# Nanobody mutations at the interface with ribosomal protein uS10

Target, eukaryotic small ribosomal subunit protein uS10: MSVKVQSGFKADDGKPTQDESVNKIHRIRMTLTSTNVKSLEKVCADLIKGAKDKELKVFGPVRMPTKVLRITTRKTPCGEGSKTWDRFQLRIHKRVIDLRSTSQNVKQVTSIAIDPGVDVEVTIADH

Starting nanobody (VHH): EVQLVESGGGVVQPGGSLRLSCAASGFTISSYFLYWYRQAAGIERELIASISTRGRTTYVDSVKGRFTISRDNSENTMYLQMNSLRAEDTGLYYCAAEPPDDYELRNEPQYWGQGTLVTVSS

Computed backbone of the complex, before any changes:
């Protein structure tokens, strides 16, 4: 079961997770991705600080391989004449932080404001 | 060098009580996260209680209110007080420990005791 935390501030719709297990202590995985390394590292540090303030066991952050996307587009959307191309390279940086915790404690940790452009996914890693 | 040794297991009637001990050597218990795991026959070990470096405790619901994890820093020993024992509490109980900082994604704690058997039968 996963719980996604989107970039930027969003009002939580108040929906509890359907997969919250109040009967079990899990390994909870937070996967963070962003094209902005500074924002990514700031959010990681904030999450780790919040988890340590709650006295939770924290693993990581672990740097995962960066995904490189190469996008080629046309400079002119329509028309006659010579064709030109723009090439863009995006680097998607990824970090993983694990907690040994109950699902209830995860909600407390993920209540922080997350910088725009950082995507946080929370999953339960039962093994 | 790090060593955990459990004791205090035994046979007890339903509704009874036991106190498990976990003596630690090679590290100071207040500097580590400490855990109790339980393994019933045919089932994977499950984490049932934890205590943080600052003393915050966490329990699974099946033992909450009946079991109490604690530690005695002067004896370098962790305890699990088990009250109102039930037949489903029968199993092998392990203590485990891990340091507060870890930069690897581990599935299980690094340090384990040998386990102590608790049998609840009428």
């Amino acid at each position: 079961m996963s719980v996604k935390v989107q970039s930027g501030f969003k009002a939580d719709d108040g929906k509890p997770t359907q997969d919250e297990s109040v009967n079990k202590i899990h390994r909870i995985r937070m996967t963070l991705t962003s094209t902005n390394v500074k924002s990514l590292e700031k959010v990681c540090a904030d999450l780790i600080k919040g988890a340590k303030d709650k006295e939770l066991k924290v693993f990581g952050p672990v740097r995962m391989p960066t995904k490189v996307l190469r996008i080629t587009t046309r400079k002119t959307p329509c028309g006659e004449g010579s064709k030109t191309w723009d090439r863009f390279q995006l680097r998607i940086h990824k970090r993983v932080i694990d907690l040994r915790s109950t699902s209830q404690n995860v909600k407390q940790v993920t209540s922080i404001a997350i910088d725009p452009g950082v995507d946080v996914e929370v999953t339960i890693a039962d093994h | 060098e790090v060593q955990l040794v459990e004791s205090g297991g035994g046979v007890v009637q339903p509704g009874g009580s036991l106190r498990l001990s976990c003596a630690a050597s090679g590290f100071t218990i207040s500097s580590y996260f400490l855990y109790w795991y339980r393994q019933a026959a045919g089932i994977e070990r499950e984490l049932i209680a934890s205590i943080s470096t600052r003393g915050r405790t966490t329990y699974v619901d099946s033992v909450k209110g009946r079991f109490t994890i604690s530690r005695d820093n002067s004896e370098n020993t962790m305890y699990l007080q088990m009250n109102s024992l039930r037949a489903e509490d029968t199993g092998l109980y392990y203590c485990a420990a891990e340091p507060p900082d870890d930069y690897e994604l581990r599935n299980e704690p690094q340090y384990w005791g040998q386990g102590t058997l608790v049998t609840v039968s009428s």

The site centred on a target stretch from K52 to V62, with neighbouring strand residues R27, D98 and R100 and loop residue I25. In the starting design, the binder's CDR1 lay against target E55 to K57, CDR2 surrounded E55, and framework residues covered I25. CDR3 reached from target K52 across F59 to R27 and R100.

Residues are numbered sequentially along each chain, without an antibody numbering scheme, and the template is the best design at each point. All structures and binding effects were computed, so experiments might show something different.

## R56S and L105V

Predicted binding was weaker for R56S with L105V than for the starting design. In CDR2, R56 had rested against target E55, hydrogen-bonded to it through the backbone, and also bonded to target N105. In CDR3, L105 had contacted target F59, V62, V96 and D98.

Neither replacement could be placed reliably. Shorter side chains may have left both patches less well covered, but their separate effects were unresolved. The starting design remained the template.

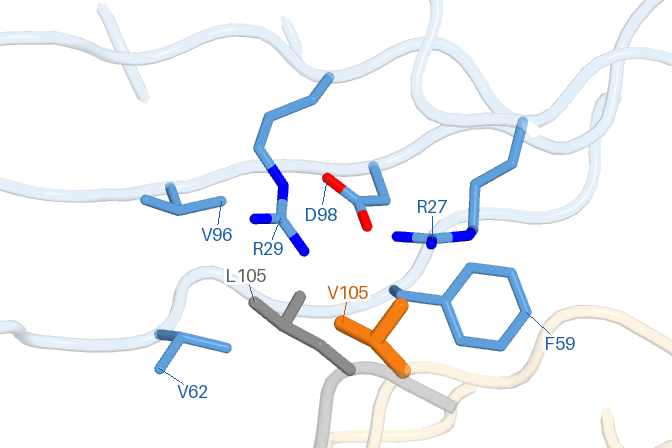
L105V, with the old side chain in gray, the new one in orange, and target residues including F59, V62 and D98 in blue. Dashes in these pictures mark polar contacts in a single prediction; the text follows the consensus of the predictions, so the two can differ.

## L105P

L105P came out ahead in the prediction and became the template. Proline kept leucine's contacts with target F59 and D98, gave up V62 and V96, and added R27. Nearby, binder Y103 gained a main-chain hydrogen bond with target G60, and the backbones of R106 and N107 bonded to target R100. Binder R56 lost its bond to target N105.

Proline restricts backbone rotation, so it may have favored a CDR3 shape that presented these backbone groups to the target.

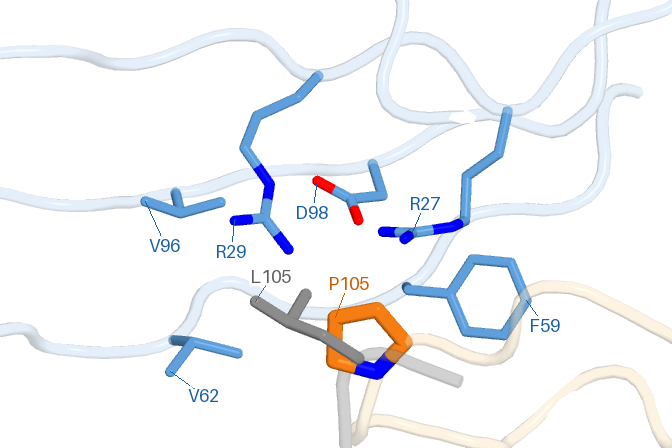
L105P beside target R27, F59, V62, V96 and D98.

## F33V

Computed binding went down sharply with F33V, which was dropped. In CDR1, F33 had lain across target E55, L56 and K57. The mutant gave no dependable pose, but valine was probably too short to replace an aromatic ring spanning three residues.

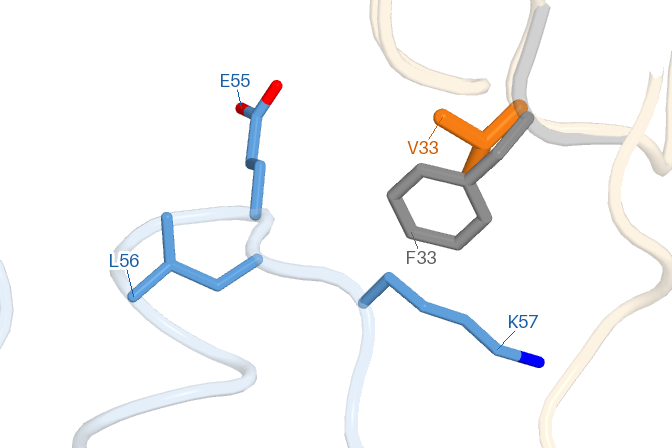
F33V laid onto the template's pose, with target E55, L56 and K57.

## S52N

S52N was predicted to impair binding severely, and serine was retained. This CDR2 residue had sat against target E55 and hydrogen-bonded to it. Asparagine can also donate hydrogen bonds, but its larger amide may not have fitted where the hydroxyl did. Its placement was too uncertain to confirm this.

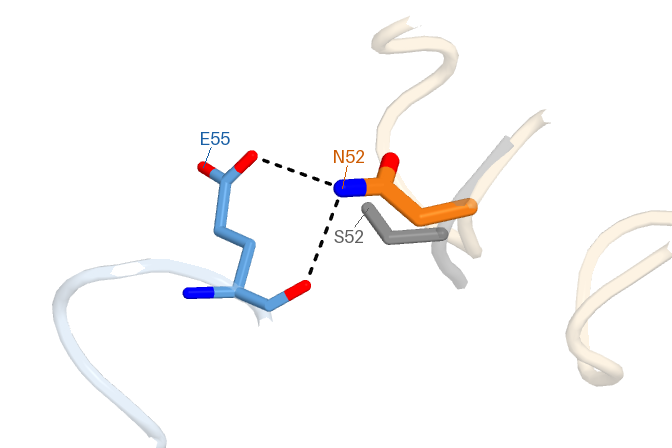
S52N next to target E55.

## P100A

Predicted binding was stronger with P100A, and it was carried forward alongside L105P. This CDR3 proline had only grazed target K57 and V58, whereas alanine made a backbone hydrogen bond to K57. Binder D102 gained a backbone bond to the same lysine and P105 reached target V62, while D102 and R106 lost contact with target F59.

Alanine has the backbone NH that proline lacks and allows more conformations, and either could explain the new bond. Proline's value thus depended on its place in the loop.

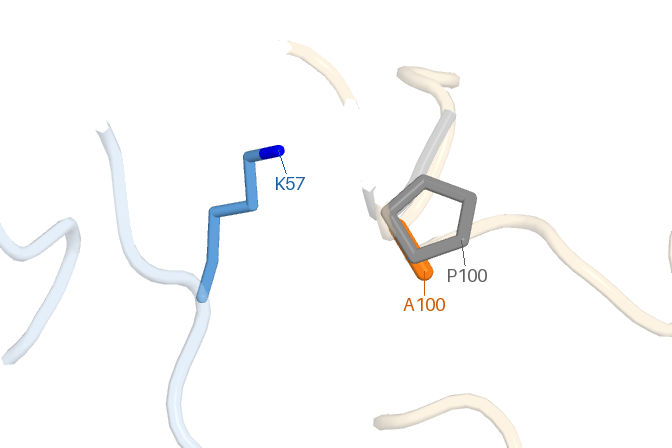
P100A next to target K57.

## S52L

S52L came out far behind the template in the prediction and was discarded. Leucine could not be positioned with confidence, and its side chain cannot replace serine's hydrogen bond to target E55. With both a polar and a nonpolar replacement faring badly, limited room at this position seemed a likely explanation.

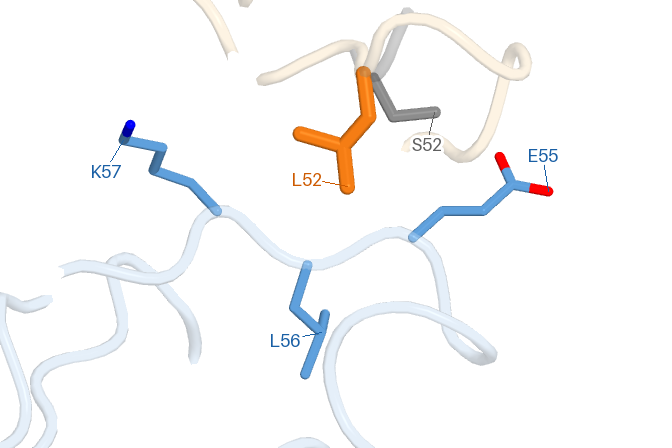
S52L laid onto the template's pose, with target E55, L56 and K57.

## T58I and D102E

Together, T58I and D102E were expected to enhance affinity, and both entered the template. In CDR2, isoleucine contacted target I25 as threonine had, offering a more hydrophobic partner. In CDR3, D102 had made only a backbone bond to target K57. E102 instead formed a salt bridge with K57, lay against both K57 and F59, and bonded main chain to main chain with G60.

Binder D101 also gained a salt bridge with target K52, while P105 lost target V62. Glutamate's extra methylene plausibly brought its charge within reach of K57, although neither mutation was assessed alone.

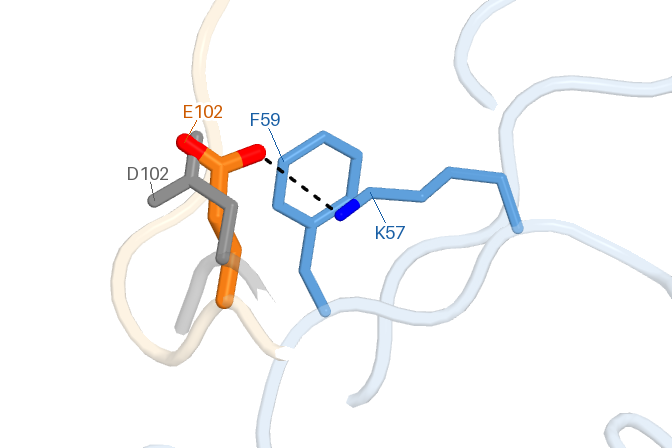
D102E with target K57 and F59.

## N107W

N107W was expected to reduce affinity and was not kept. In CDR3, asparagine had hydrogen-bonded to target R27. Tryptophan preserved the backbone bond to target R100 and spread over R27, A125, D126 and H127, but lost the bond to R27. Added contact with the target's possibly mobile C-terminus apparently did not compensate for that polar interaction.

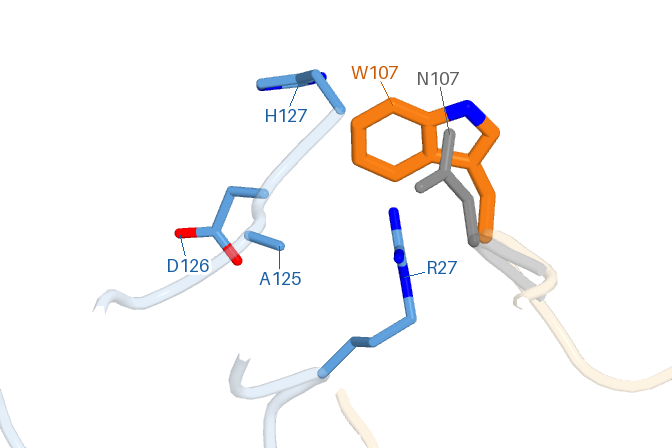
N107W with target R27, A125, D126 and H127.

## E102M

E102M left computed binding about level, so the template stood. Methionine still touched target F59 and made a backbone bond to K57. Gone were glutamate's salt bridge to K57, its bond to G60, and the bridge from binder D101 to target K52. The contacts did not clearly explain why this cost so little, though a nonpolar chain beside F59 may have compensated.

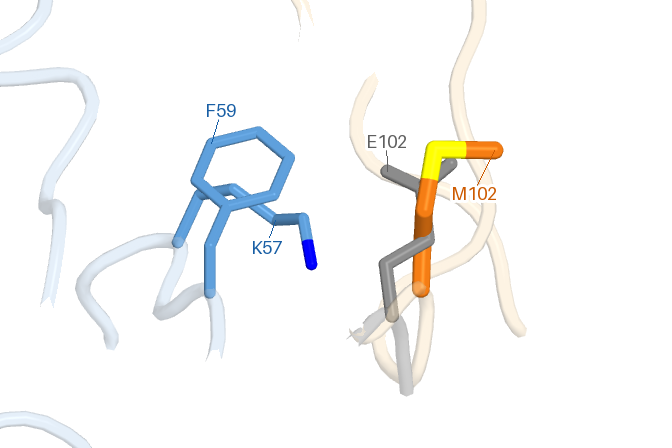
E102M with target K57 and F59.

## P105Y

With P105Y, computed binding went down, and proline stayed. Tyrosine contacted the same target residues, R27, F59 and D98. However, binder R106 and N107 both lost hydrogen bonds to target R27, while R54 gained one to the backbone of target K52. Since both leucine and tyrosine trailed proline, loop shape seemed to matter more here than side-chain bulk.

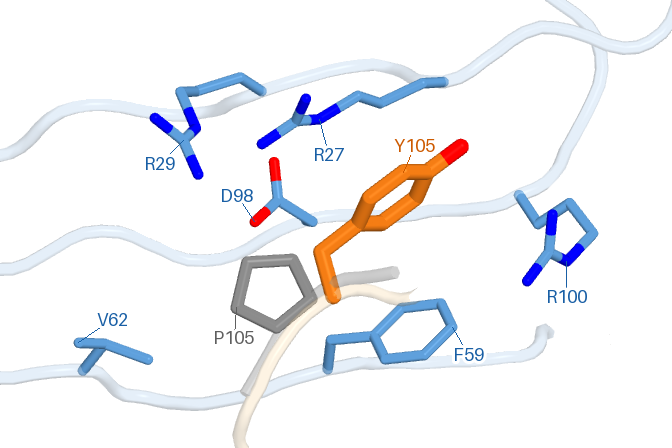
P105Y among target R27, F59, D98 and R100.

## E102K

Predicted binding was much weaker for E102K, which was set aside. Lysine made only a backbone bond to target K57, losing the salt bridge and the contacts with F59 and G60. Binder D101 also lost its bridge to target K52, Y103 its bond to G60, and P105 its contact with R27, although E104 gained a backbone bond to R27.

Methionine had lost the same salt bridges with little effect. The likelier cause was therefore repulsion from target K57, which may have unsettled the surrounding loop.

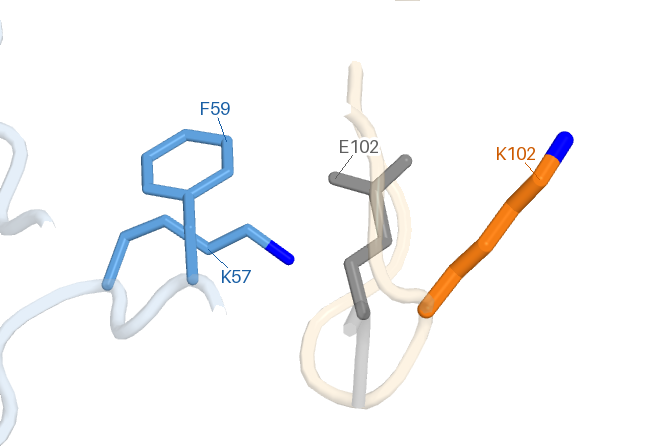
E102K with target K57 and F59.

## Y59N

Y59N made no appreciable difference to predicted binding and was not adopted. The CDR2 tyrosine had only brushed target N23 and I25, and asparagine made no lasting contact. There was apparently little to lose at this peripheral position.

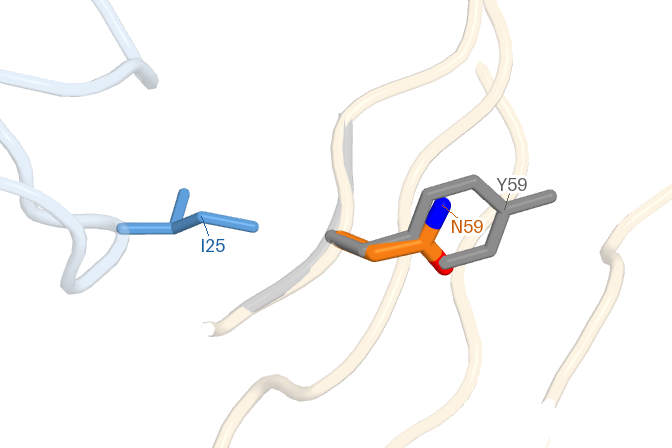
Y59N near target I25.

## R56K

R56K came out roughly even in the prediction, so arginine remained. Lysine preserved the packing and backbone bond to target E55, but lost the hydrogen bonds to target N105 and the K54 backbone. Those two bonds appeared dispensable when a long, positive side chain still lay against E55.

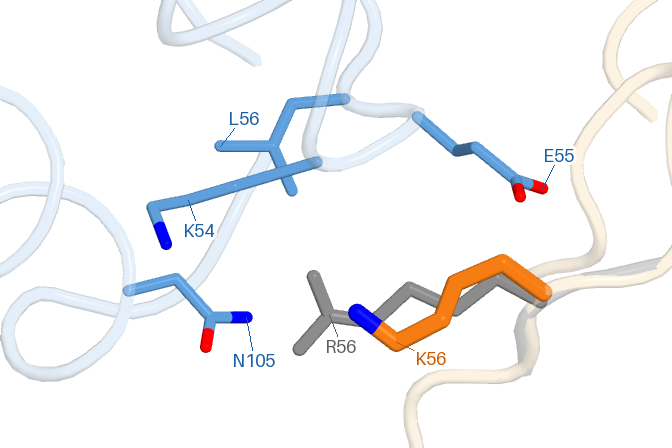
R56K with target K54, E55, L56 and N105.

## E102H

Expected affinity hardly moved with E102H, and the template kept glutamate. Like methionine, histidine contacted target F59 and made a backbone bond to K57, without the salt bridge or the bond to G60. Binder D101 again lost its bridge to target K52, while P105 gained target V62. Histidine is mostly uncharged at neutral pH, consistent with this position tolerating neutral side chains that reach F59.

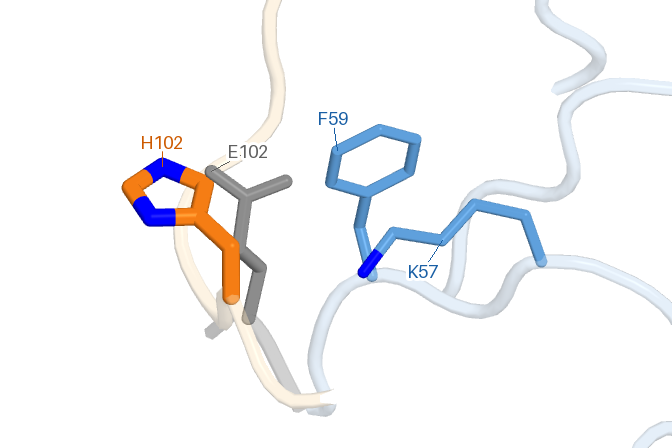
E102H with target K57 and F59.

## E108Y

E108Y was predicted to leave binding essentially unchanged and was not carried forward. The CDR3 glutamate had only skimmed target R100, and tyrosine made similarly faint contact with R100 and H127. Binder R54 lost its salt bridge with target E55, with no evident net penalty.

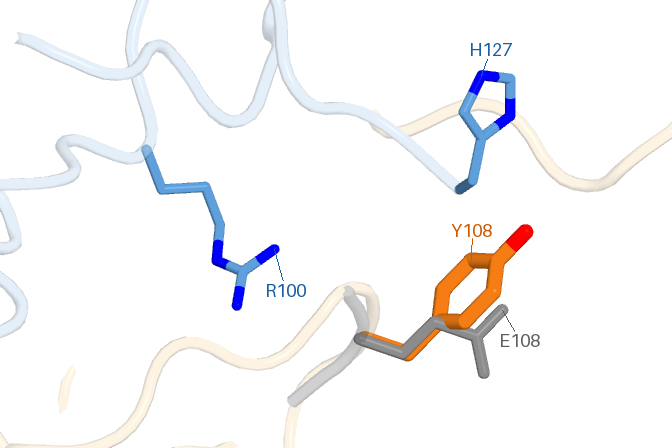
E108Y near target R100 and H127.

## E108W

Computed binding held about steady with E108W, leaving the template as it was. Tryptophan, like glutamate, made only marginal contact with target R100. Even a large ring seemed to find little to engage from this position.

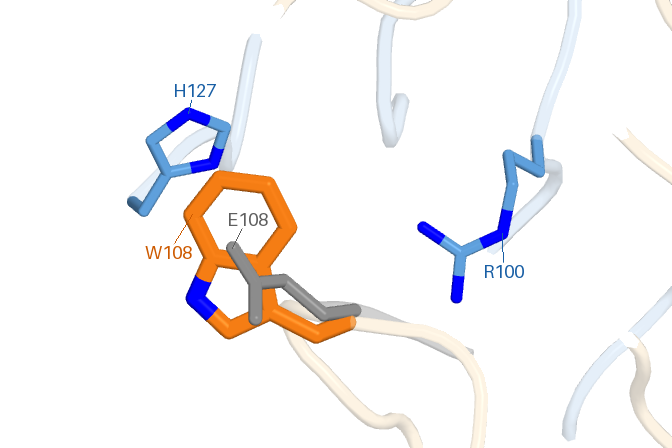
E108W near target R100 and H127.

## The final design and what uS10 favors

The best design in the series: EVQLVESGGGVVQPGGSLRLSCAASGFTISSYFLYWYRQAAGIERELIASISTRGRTIYVDSVKGRFTISRDNSENTMYLQMNSLRAEDTGLYYCAAEPADEYEPRNEPQYWGQGTLVTVSS

It carried T58I, P100A, D102E and L105P. Its predicted binding was far stronger than that of the starting design, and its interface was modelled with confidence.

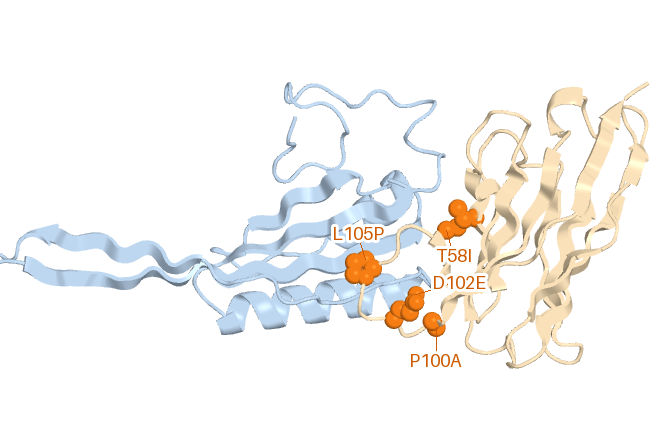
The final complex, with the target in pale blue, the binder in pale orange, and side chains that differ from the start as orange spheres.

Around target E55 to K57, the predictions favored an aromatic ring at binder position 33, a small hydrogen-bonding serine at 52, and either arginine or lysine at 56. Isoleucine at 58 suited target I25, though it was favored only as part of a pair with D102E.

In CDR3, they favored residues that supported hydrogen bonding to target K57, G60, R27 and R100: alanine at 100, proline at 105 and asparagine at 107. At 102, glutamate, methionine and histidine all reached target F59 and fared similarly. Binder positions 59 and 108 were indifferent to the replacements tried.

The predictions argued most strongly against shrinking binder F33, enlarging S52, or placing lysine at 102 beside target K57. They also disfavored bulky aromatics at 105 and 107, both of which cost hydrogen bonds to target R27.